Scientist: The target is a HEPN domain-containing protein from Thermoplasmata.

Target sequence: MVEKKATSYSVEDAIKIADEIMKLGKDKKYNLGAFIHGLIFAQEYAIYSYKVPQQQIAIIKRDCHKYFKNINNQKKP

Starting nanobody: DVQLVESGGGLVQPGGSLRLSCAASESTIKDKAMAWYRQGPGEQRELVAVITSLGVTLYADSVKGRFTISRDNAKNMVYLLMSNLRPEDTAVYYCNRLSGEPWGQGTQVTVSS

Predicted complex (target, then binder):
Amino acid sequence: MVEKKATSYSVEDAIKIADEIMKLGKDKKYNLGAFIHGLIFAQEYAIYSYKVPQQQIAIIKRDCHKYFKNINNQKKP
Amino acid sequence: DVQLVESGGGLVQPGGSLRLSCAASESTIKDKAMAWYRQGPGEQRELVAVITSLGVTLYADSVKGRFTISRDNAKNMVYLLMSNLRPEDTAVYYCNRLSGEPWGQGTQVTVSS
């Protein structure tokens, strides 16, 4: 029996998907505000459609934020 | 795909700094998310830092505030500036496209007093 692994993924996979989405927005030249709002709609649609528990969403958001905490504190070379 | 050559590793005391370089042989890396990974003895390779195709930088919690990833697309280069190095940073460091293959030889970083 093949078990579905909807929660078994790497953070690398998630970052790669996010980069592809952001490239699409740049390539399509969406209005920035509309694009951000559209991303939030897509998140809500996915949560609704896949019935993602609120506890899991909070954990995922916290995990994502961890990766971004240093971006404003360091100068790029 | 792309041949990637890592360099800049060495032996350094705790608290020291090193700058790693990753040279891409021919291809453009400008449209790709690039990453540094490391692998300690007997361990699995782990993600250390990412620089996205649009230039956003991401870091593993263990290196946050100490490491800086950067890129120079004109030179097909990716860099990792490592500061305040600790013995647990000892590993072979690899550069690659995010989730990419194949792997280069890596560059050894040894942090020892």

Colleague: All structures and binding effects here are predicted from computation rather than measured.

Scientist: Numbering the nanobody sequentially, what happens in the first trial, with serine 53 to glycine, threonine 57 to valine and tyrosine 59 to serine?

Colleague: The modelled interaction gets much weaker. In the starting design, our template, Ser53 in CDR2 hydrogen-bonds to target Asp19 through both side chain and backbone. Thr57 grazes the target, and Tyr59 pairs backbones with target Tyr67. The variant has no reliable placement, but glycine removes a bonding hydroxyl and may loosen the loop.

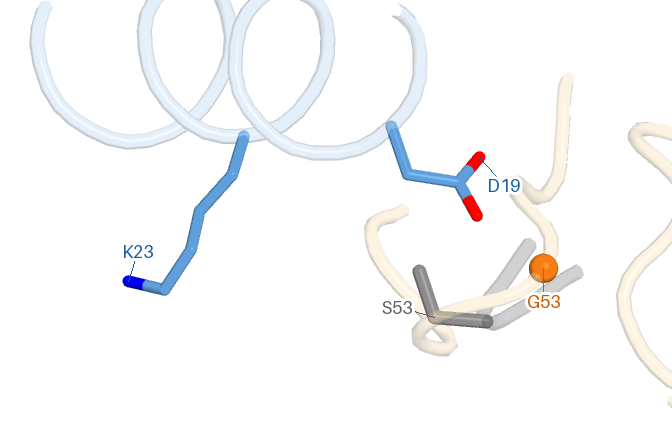
Serine 53 to glycine near Asp19 and Lys23, with the old side chain gray, the new orange and target residues blue. Each close-up shows one of several predicted models, with close polar atoms joined by dashes; the description keeps to bonds found in a majority of the models.

Scientist: What about valine 50 to aspartate, threonine 52 to histidine and leucine 98 to asparagine?

Colleague: They weaken the modelled interaction greatly, leaving the pose uncertain. The template's Thr52 rests on target Asp19, while Val50 and CDR3's Leu98 cover target Ile15. Polar replacements probably suit that hydrophobic side chain poorly.

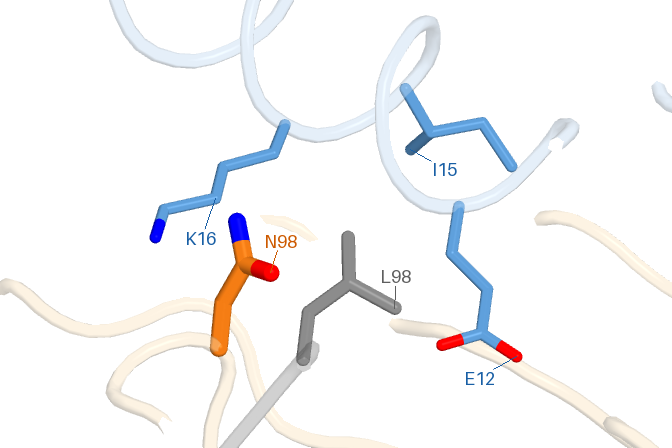
Leucine 98 to asparagine, overlaid on the template pose, near target Glu12, Ile15 and Lys16.

Scientist: And leucine 58 to isoleucine, tyrosine 59 to glutamate and leucine 98 to isoleucine?

Colleague: The modelled interaction gets weaker. The template's Leu58 lies against target Ile15, Tyr67 and Phe68. Isoleucine branches closer to the backbone and might fit differently, while glutamate replaces a ring with a charge. Without a dependable pose, the cause stays open.

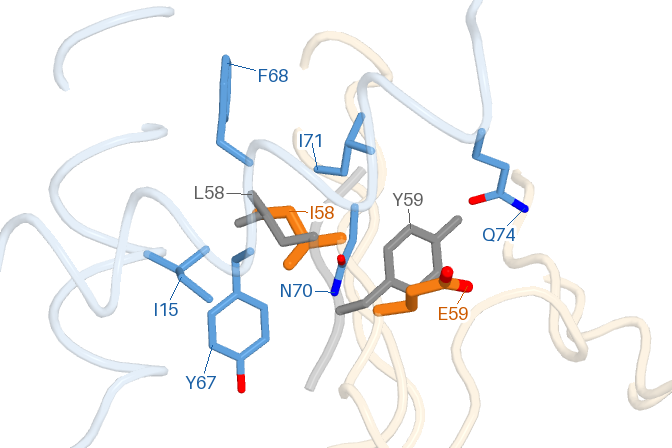
Leucine 58 to isoleucine and tyrosine 59 to glutamate near target Ile15, Tyr67 and Phe68.

Scientist: Next come threonine 52 to alanine, threonine 57 to valine and leucine 98 to lysine.

Colleague: The result is a far weaker modelled interaction, with no clear docking position. Alanine offers target Asp19 less surface. Leu98 touches target Glu12, Ile15 and Lys16, so a lysine there could be repelled by Lys16 despite the nearby acid.

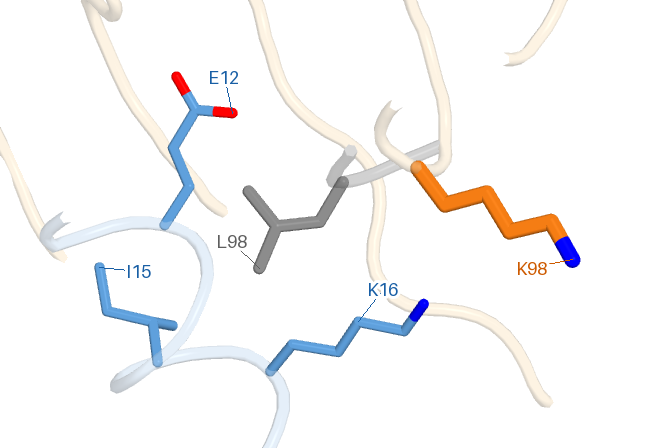
Leucine 98 to lysine, overlaid on the template pose, near target Glu12, Ile15 and Lys16.

Scientist: How do threonine 52 to lysine, leucine 54 to methionine and serine 99 to arginine fare?

Colleague: Again the modelled interaction weakens sharply. The template's Leu54 leans on target Met22 and Lys26, and Ser99 skims target Glu12, Asp13 and Lys16. Adding positive charges near acids looks reasonable, but no trustworthy pose emerges to explain the loss.

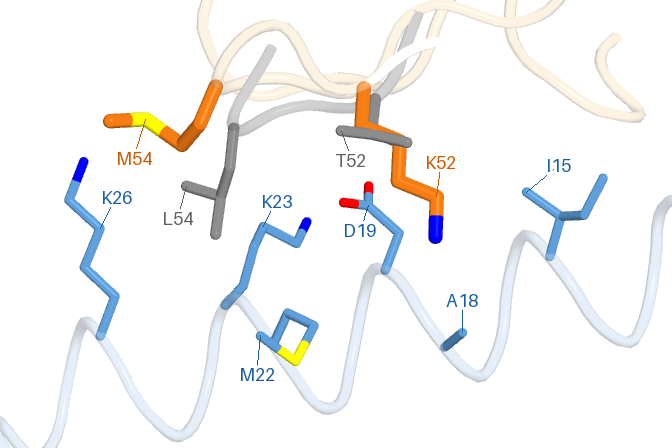
Leucine 54 to methionine and threonine 52 to lysine, overlaid on the template pose, near target Asp19, Met22 and Lys26.

Scientist: Suppose we take valine 50 to isoleucine, threonine 57 to arginine and leucine 98 to phenylalanine?

Colleague: The modelled interaction becomes much weaker. Binder positions 50 and 98 stay hydrophobic but grow, perhaps crowding target Ile15, and 57 gains a long, charged side chain. The placement is too uncertain to confirm a clash.

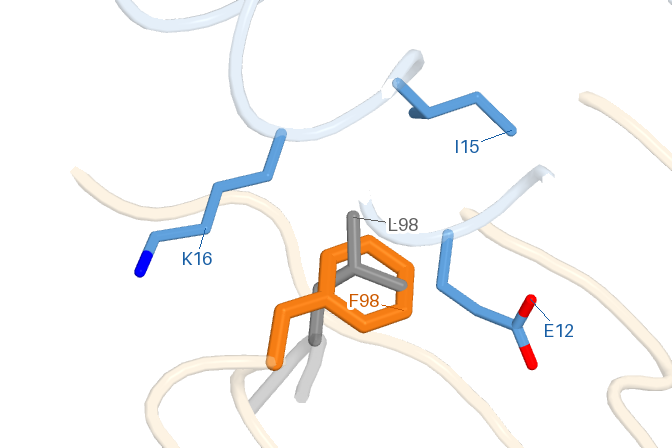
Leucine 98 to phenylalanine near target Glu12, Ile15 and Lys16.

Scientist: What of threonine 52 to aspartate, valine 56 to leucine and leucine 98 to glutamate?

Colleague: These make the modelled interaction far weaker, with no settled pose. The template's Val56 only brushes target Phe68. The other mutations put acids where the binder meets target Asp19 and Glu12, so repulsion is plausible.

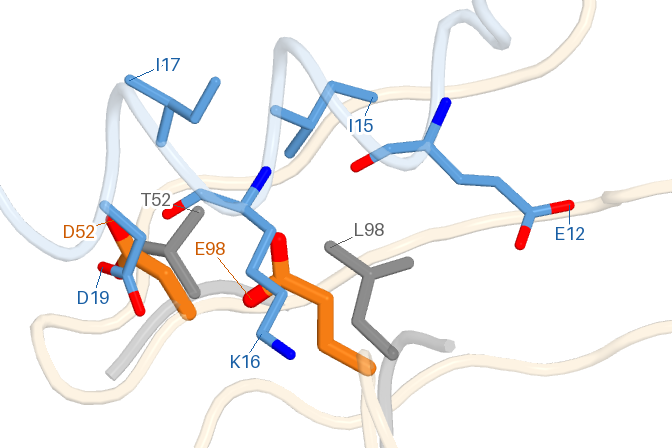
Leucine 98 to glutamate and threonine 52 to aspartate, overlaid on the template pose, near target Glu12, Lys16 and Asp19.

Scientist: Then tyrosine 59 to phenylalanine, leucine 98 to glycine and serine 99 to leucine?

Colleague: The modelled interaction suffers a large loss, and the new contacts are uncertain. Phenylalanine could keep the backbone bond to target Tyr67. Glycine, however, removes the side chain covering target Ile15, and Leu99 brings a greasy group toward charged residues.

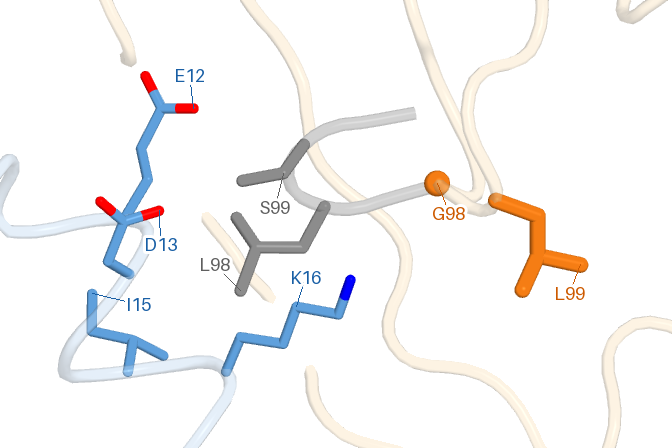
Leucine 98 to glycine and serine 99 to leucine, overlaid on the template pose, near target Glu12, Asp13, Ile15 and Lys16.

Scientist: What happens with threonine 52 to tryptophan, leucine 58 to tryptophan and serine 99 to lysine?

Colleague: The modelled interaction gets stronger, and this becomes the template. Where threonine rested only on target Asp19, Trp52 also reaches Ile15, Ala18, Tyr67 and Phe68, hydrogen-bonding to Tyr67. Its broad ring seems suited to this largely hydrophobic patch between helices. Trp58 bonds to target Tyr67's backbone and lies along Tyr67, Asn70 and Ile71. Lys99 forms a salt bridge with target Asp13.

The binder also shifts. In CDR1, Asp31 gains a salt bridge with target Lys23, and Ala33 a backbone bond to target Asp19. Val50 leaves target Ile15, and the framework loses contacts with target Lys66. The three mutations share the credit.

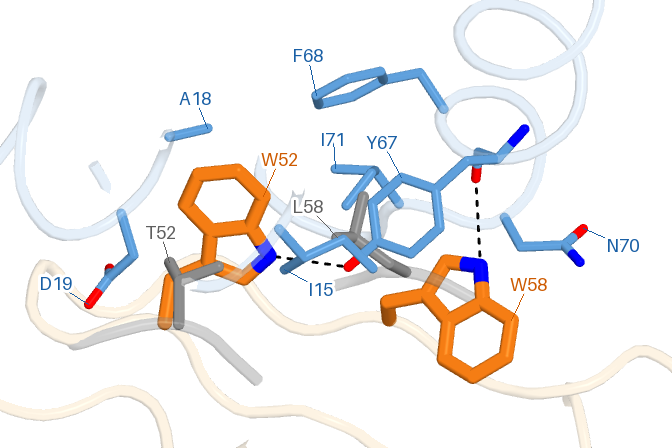
Threonine 52 to tryptophan and leucine 58 to tryptophan near target Ile15, Asp19, Tyr67, Phe68 and Ile71.

Scientist: From there, how about lysine 32 to tyrosine, tryptophan 52 to leucine and tryptophan 58 to leucine?

Colleague: That weakens the modelled interaction, so the template stays. Binder position 32 just grazes target Asp19 either way. Leu52 retains only Asp19, while Leu58 returns to target Ile15, Tyr67 and Phe68. Both tryptophan bonds to Tyr67 vanish, as does Ala33's hold on Asp19, suggesting hydrophobicity alone cannot replace the rings.

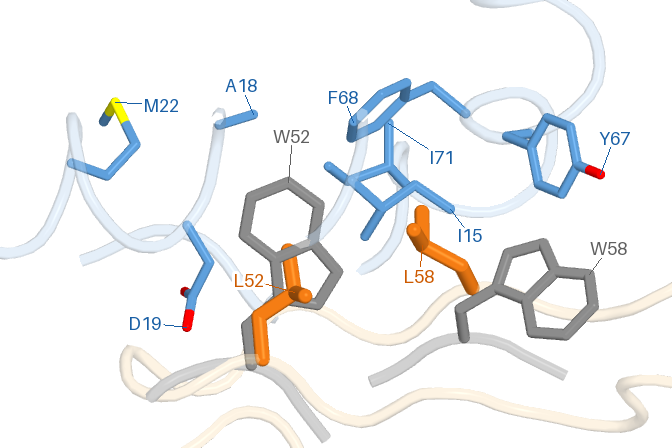
Tryptophan 52 to leucine and tryptophan 58 to leucine near target Ile15, Asp19, Tyr67 and Phe68.

Scientist: And serine 53 to threonine, tyrosine 59 to tryptophan and leucine 98 to isoleucine?

Colleague: The modelled interaction gets much stronger, giving a new template. Thr53 keeps serine's bonds to target Asp19 and, with an extra methyl, now touches target Lys23. Tyr59 had a backbone bond to target Asn70; Trp59 adds backbone pairing there and lies against Asn70 and Asn72. Ile98 adds target Glu12 to leucine's contacts with Ile15 and Lys16. Each seems to extend an existing fit, though Ile98 also appeared in an earlier, weaker variant, so its benefit may depend on context.

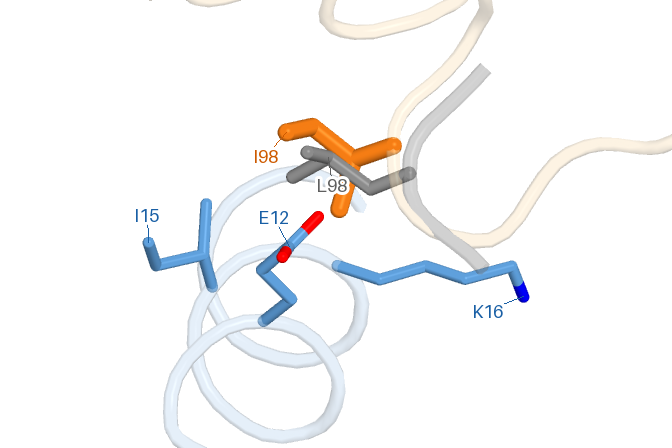
Leucine 98 to isoleucine near target Glu12, Ile15 and Lys16.

Scientist: Now, tryptophan 52 to leucine, tryptophan 58 to leucine and isoleucine 98 to leucine?

Colleague: Much weaker, in the modelled interaction. Leu98 touches the same target residues as isoleucine, but Leu52 is left with only target Asp19, and Leu58 gives up target Asn70 and Ile71. The pose moves, and Ala33 loses Asp19 again. The tryptophans probably help position neighbouring residues too.

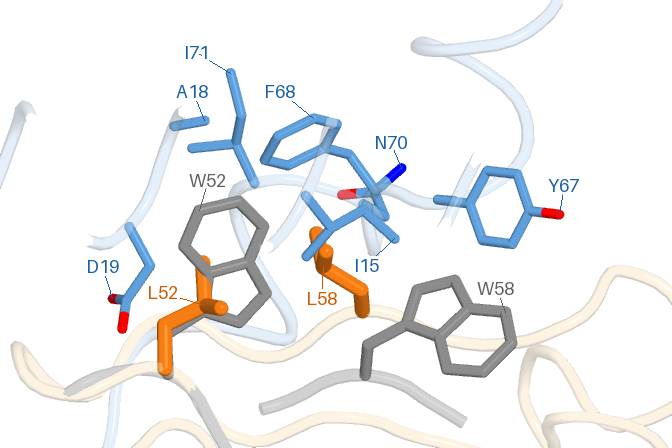
Tryptophan 52 to leucine and tryptophan 58 to leucine near target Asp19, Tyr67, Asn70 and Ile71.

Scientist: What follows from tryptophan 52 to alanine, valine 56 to isoleucine and tryptophan 58 to isoleucine?

Colleague: A steep weakening of the modelled interaction, without a credible pose. The template's Val56 sits against target Ile71, and isoleucine is a modest change. Losing both rings and their bonds to target Tyr67 is the likelier cause.

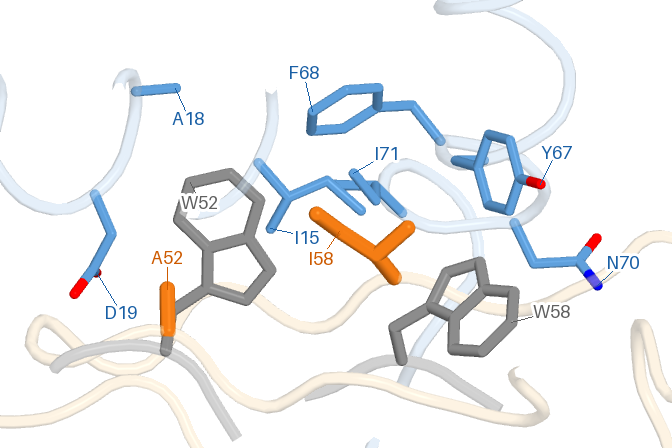
Tryptophan 58 to isoleucine and tryptophan 52 to alanine near target Ile15, Tyr67, Phe68 and Ile71.

Scientist: How about aspartate 31 to isoleucine, threonine 57 to valine and isoleucine 98 to leucine?

Colleague: The modelled interaction turns far weaker, and the placement is unresolved. Isoleucine cannot keep Asp31's salt bridge with target Lys23, which may matter. The template's Thr57 pairs backbones with target Asn72, something valine could also do, so the contacts don't reveal its part.

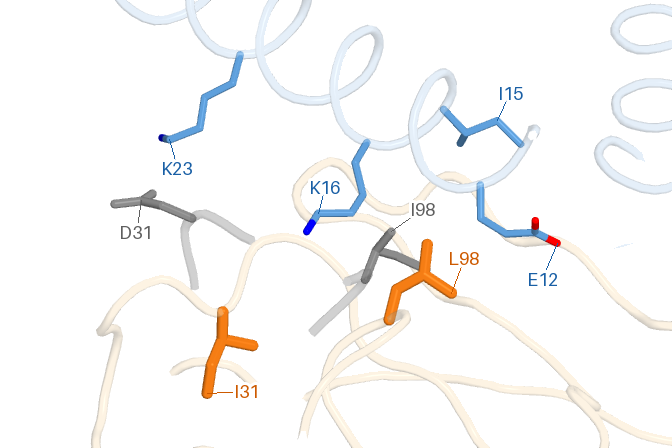
Isoleucine 98 to leucine and aspartate 31 to isoleucine near target Glu12, Ile15, Lys16 and Lys23.

Scientist: And tryptophan 58 to leucine, tryptophan 59 to tyrosine and isoleucine 98 to leucine?

Colleague: Together they greatly weaken the modelled interaction. Leu98 keeps its neighbours, but Leu58 and Tyr59 lose target Asn70, and Tyr59 merely skims target Tyr67. As the binder shifts, Trp52 loses target Tyr67 and Asp31's salt bridge breaks. Trp52 apparently needs support from these other residues.

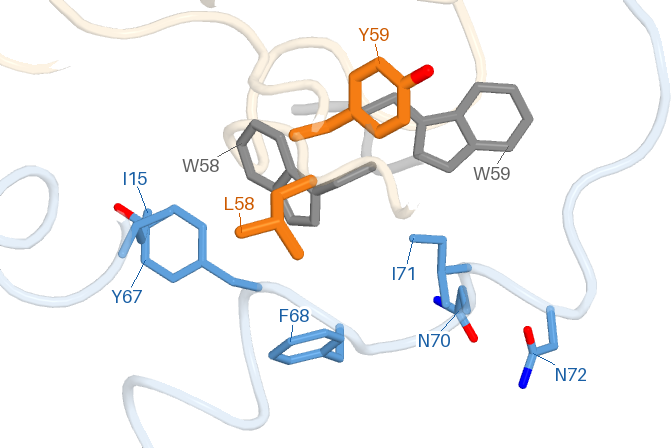
Tryptophan 58 to leucine and tryptophan 59 to tyrosine near target Tyr67, Asn70, Ile71 and Asn72.

Scientist: What about aspartate 31 to tyrosine, threonine 53 to arginine and threonine 57 to glutamine?

Colleague: The modelled interaction gets much weaker, with no convincing pose. Tyr31 removes the charge facing target Lys23, and Arg53 replaces a compact partner for target Asp19 with a long side chain that Lys23 could repel. Gln57's effect on the backbone pairing with target Asn72 is unknown.

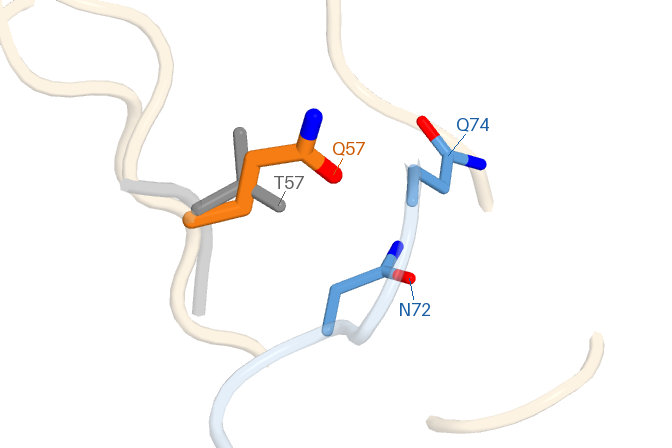
Threonine 57 to glutamine, overlaid on the template pose, near target Asn72 and Gln74.

Scientist: Which design comes out best overall?

Colleague: The template carrying Trp52, Thr53, Trp58, Trp59, Ile98 and Lys99. Its modelled interaction is much stronger than the starting design's, with moderate confidence in the interface.

Final sequence: DVQLVESGGGLVQPGGSLRLSCAASESTIKDKAMAWYRQGPGEQRELVAVIWTLGVTWWADSVKGRFTISRDNAKNMVYLLMSNLRPEDTAVYYCNRIKGEPWGQGTQVTVSS

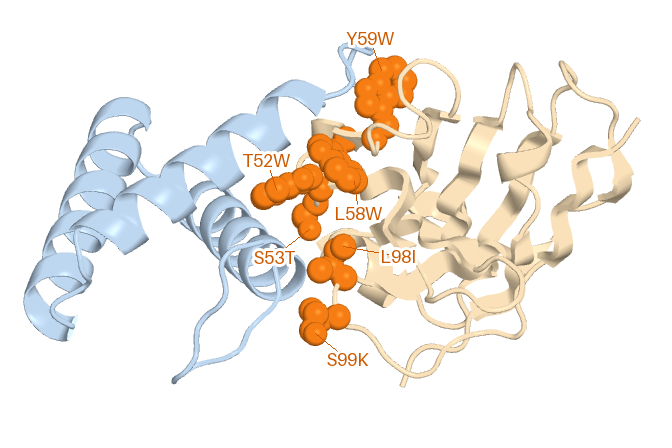
The final complex, with the target pale blue, the binder pale orange and side chains differing from the start as orange spheres.

Scientist: So what does this target want from a binder?

Colleague: The predictions favor tryptophans at binder positions 52, 58 and 59, covering the target from Ile15 and Phe68 across to Asn72. They favor a small hydroxyl side chain at 53 for target Asp19, and a branched aliphatic one at 98 over target Ile15. Charges fit where they meet a partner: binder Asp31 with target Lys23, and binder Lys99 with target Asp13. The final design also retains Leu54 against target Met22, framework Tyr37 bonded to target Glu12, and Thr57's backbone pairing with target Asn72.

Because mutations came in threes, these are inferences about combinations. They argue against shrinking the tryptophans, putting charges at 52 or 98, making 98 polar, tiny or aromatic, and removing the acid at 31.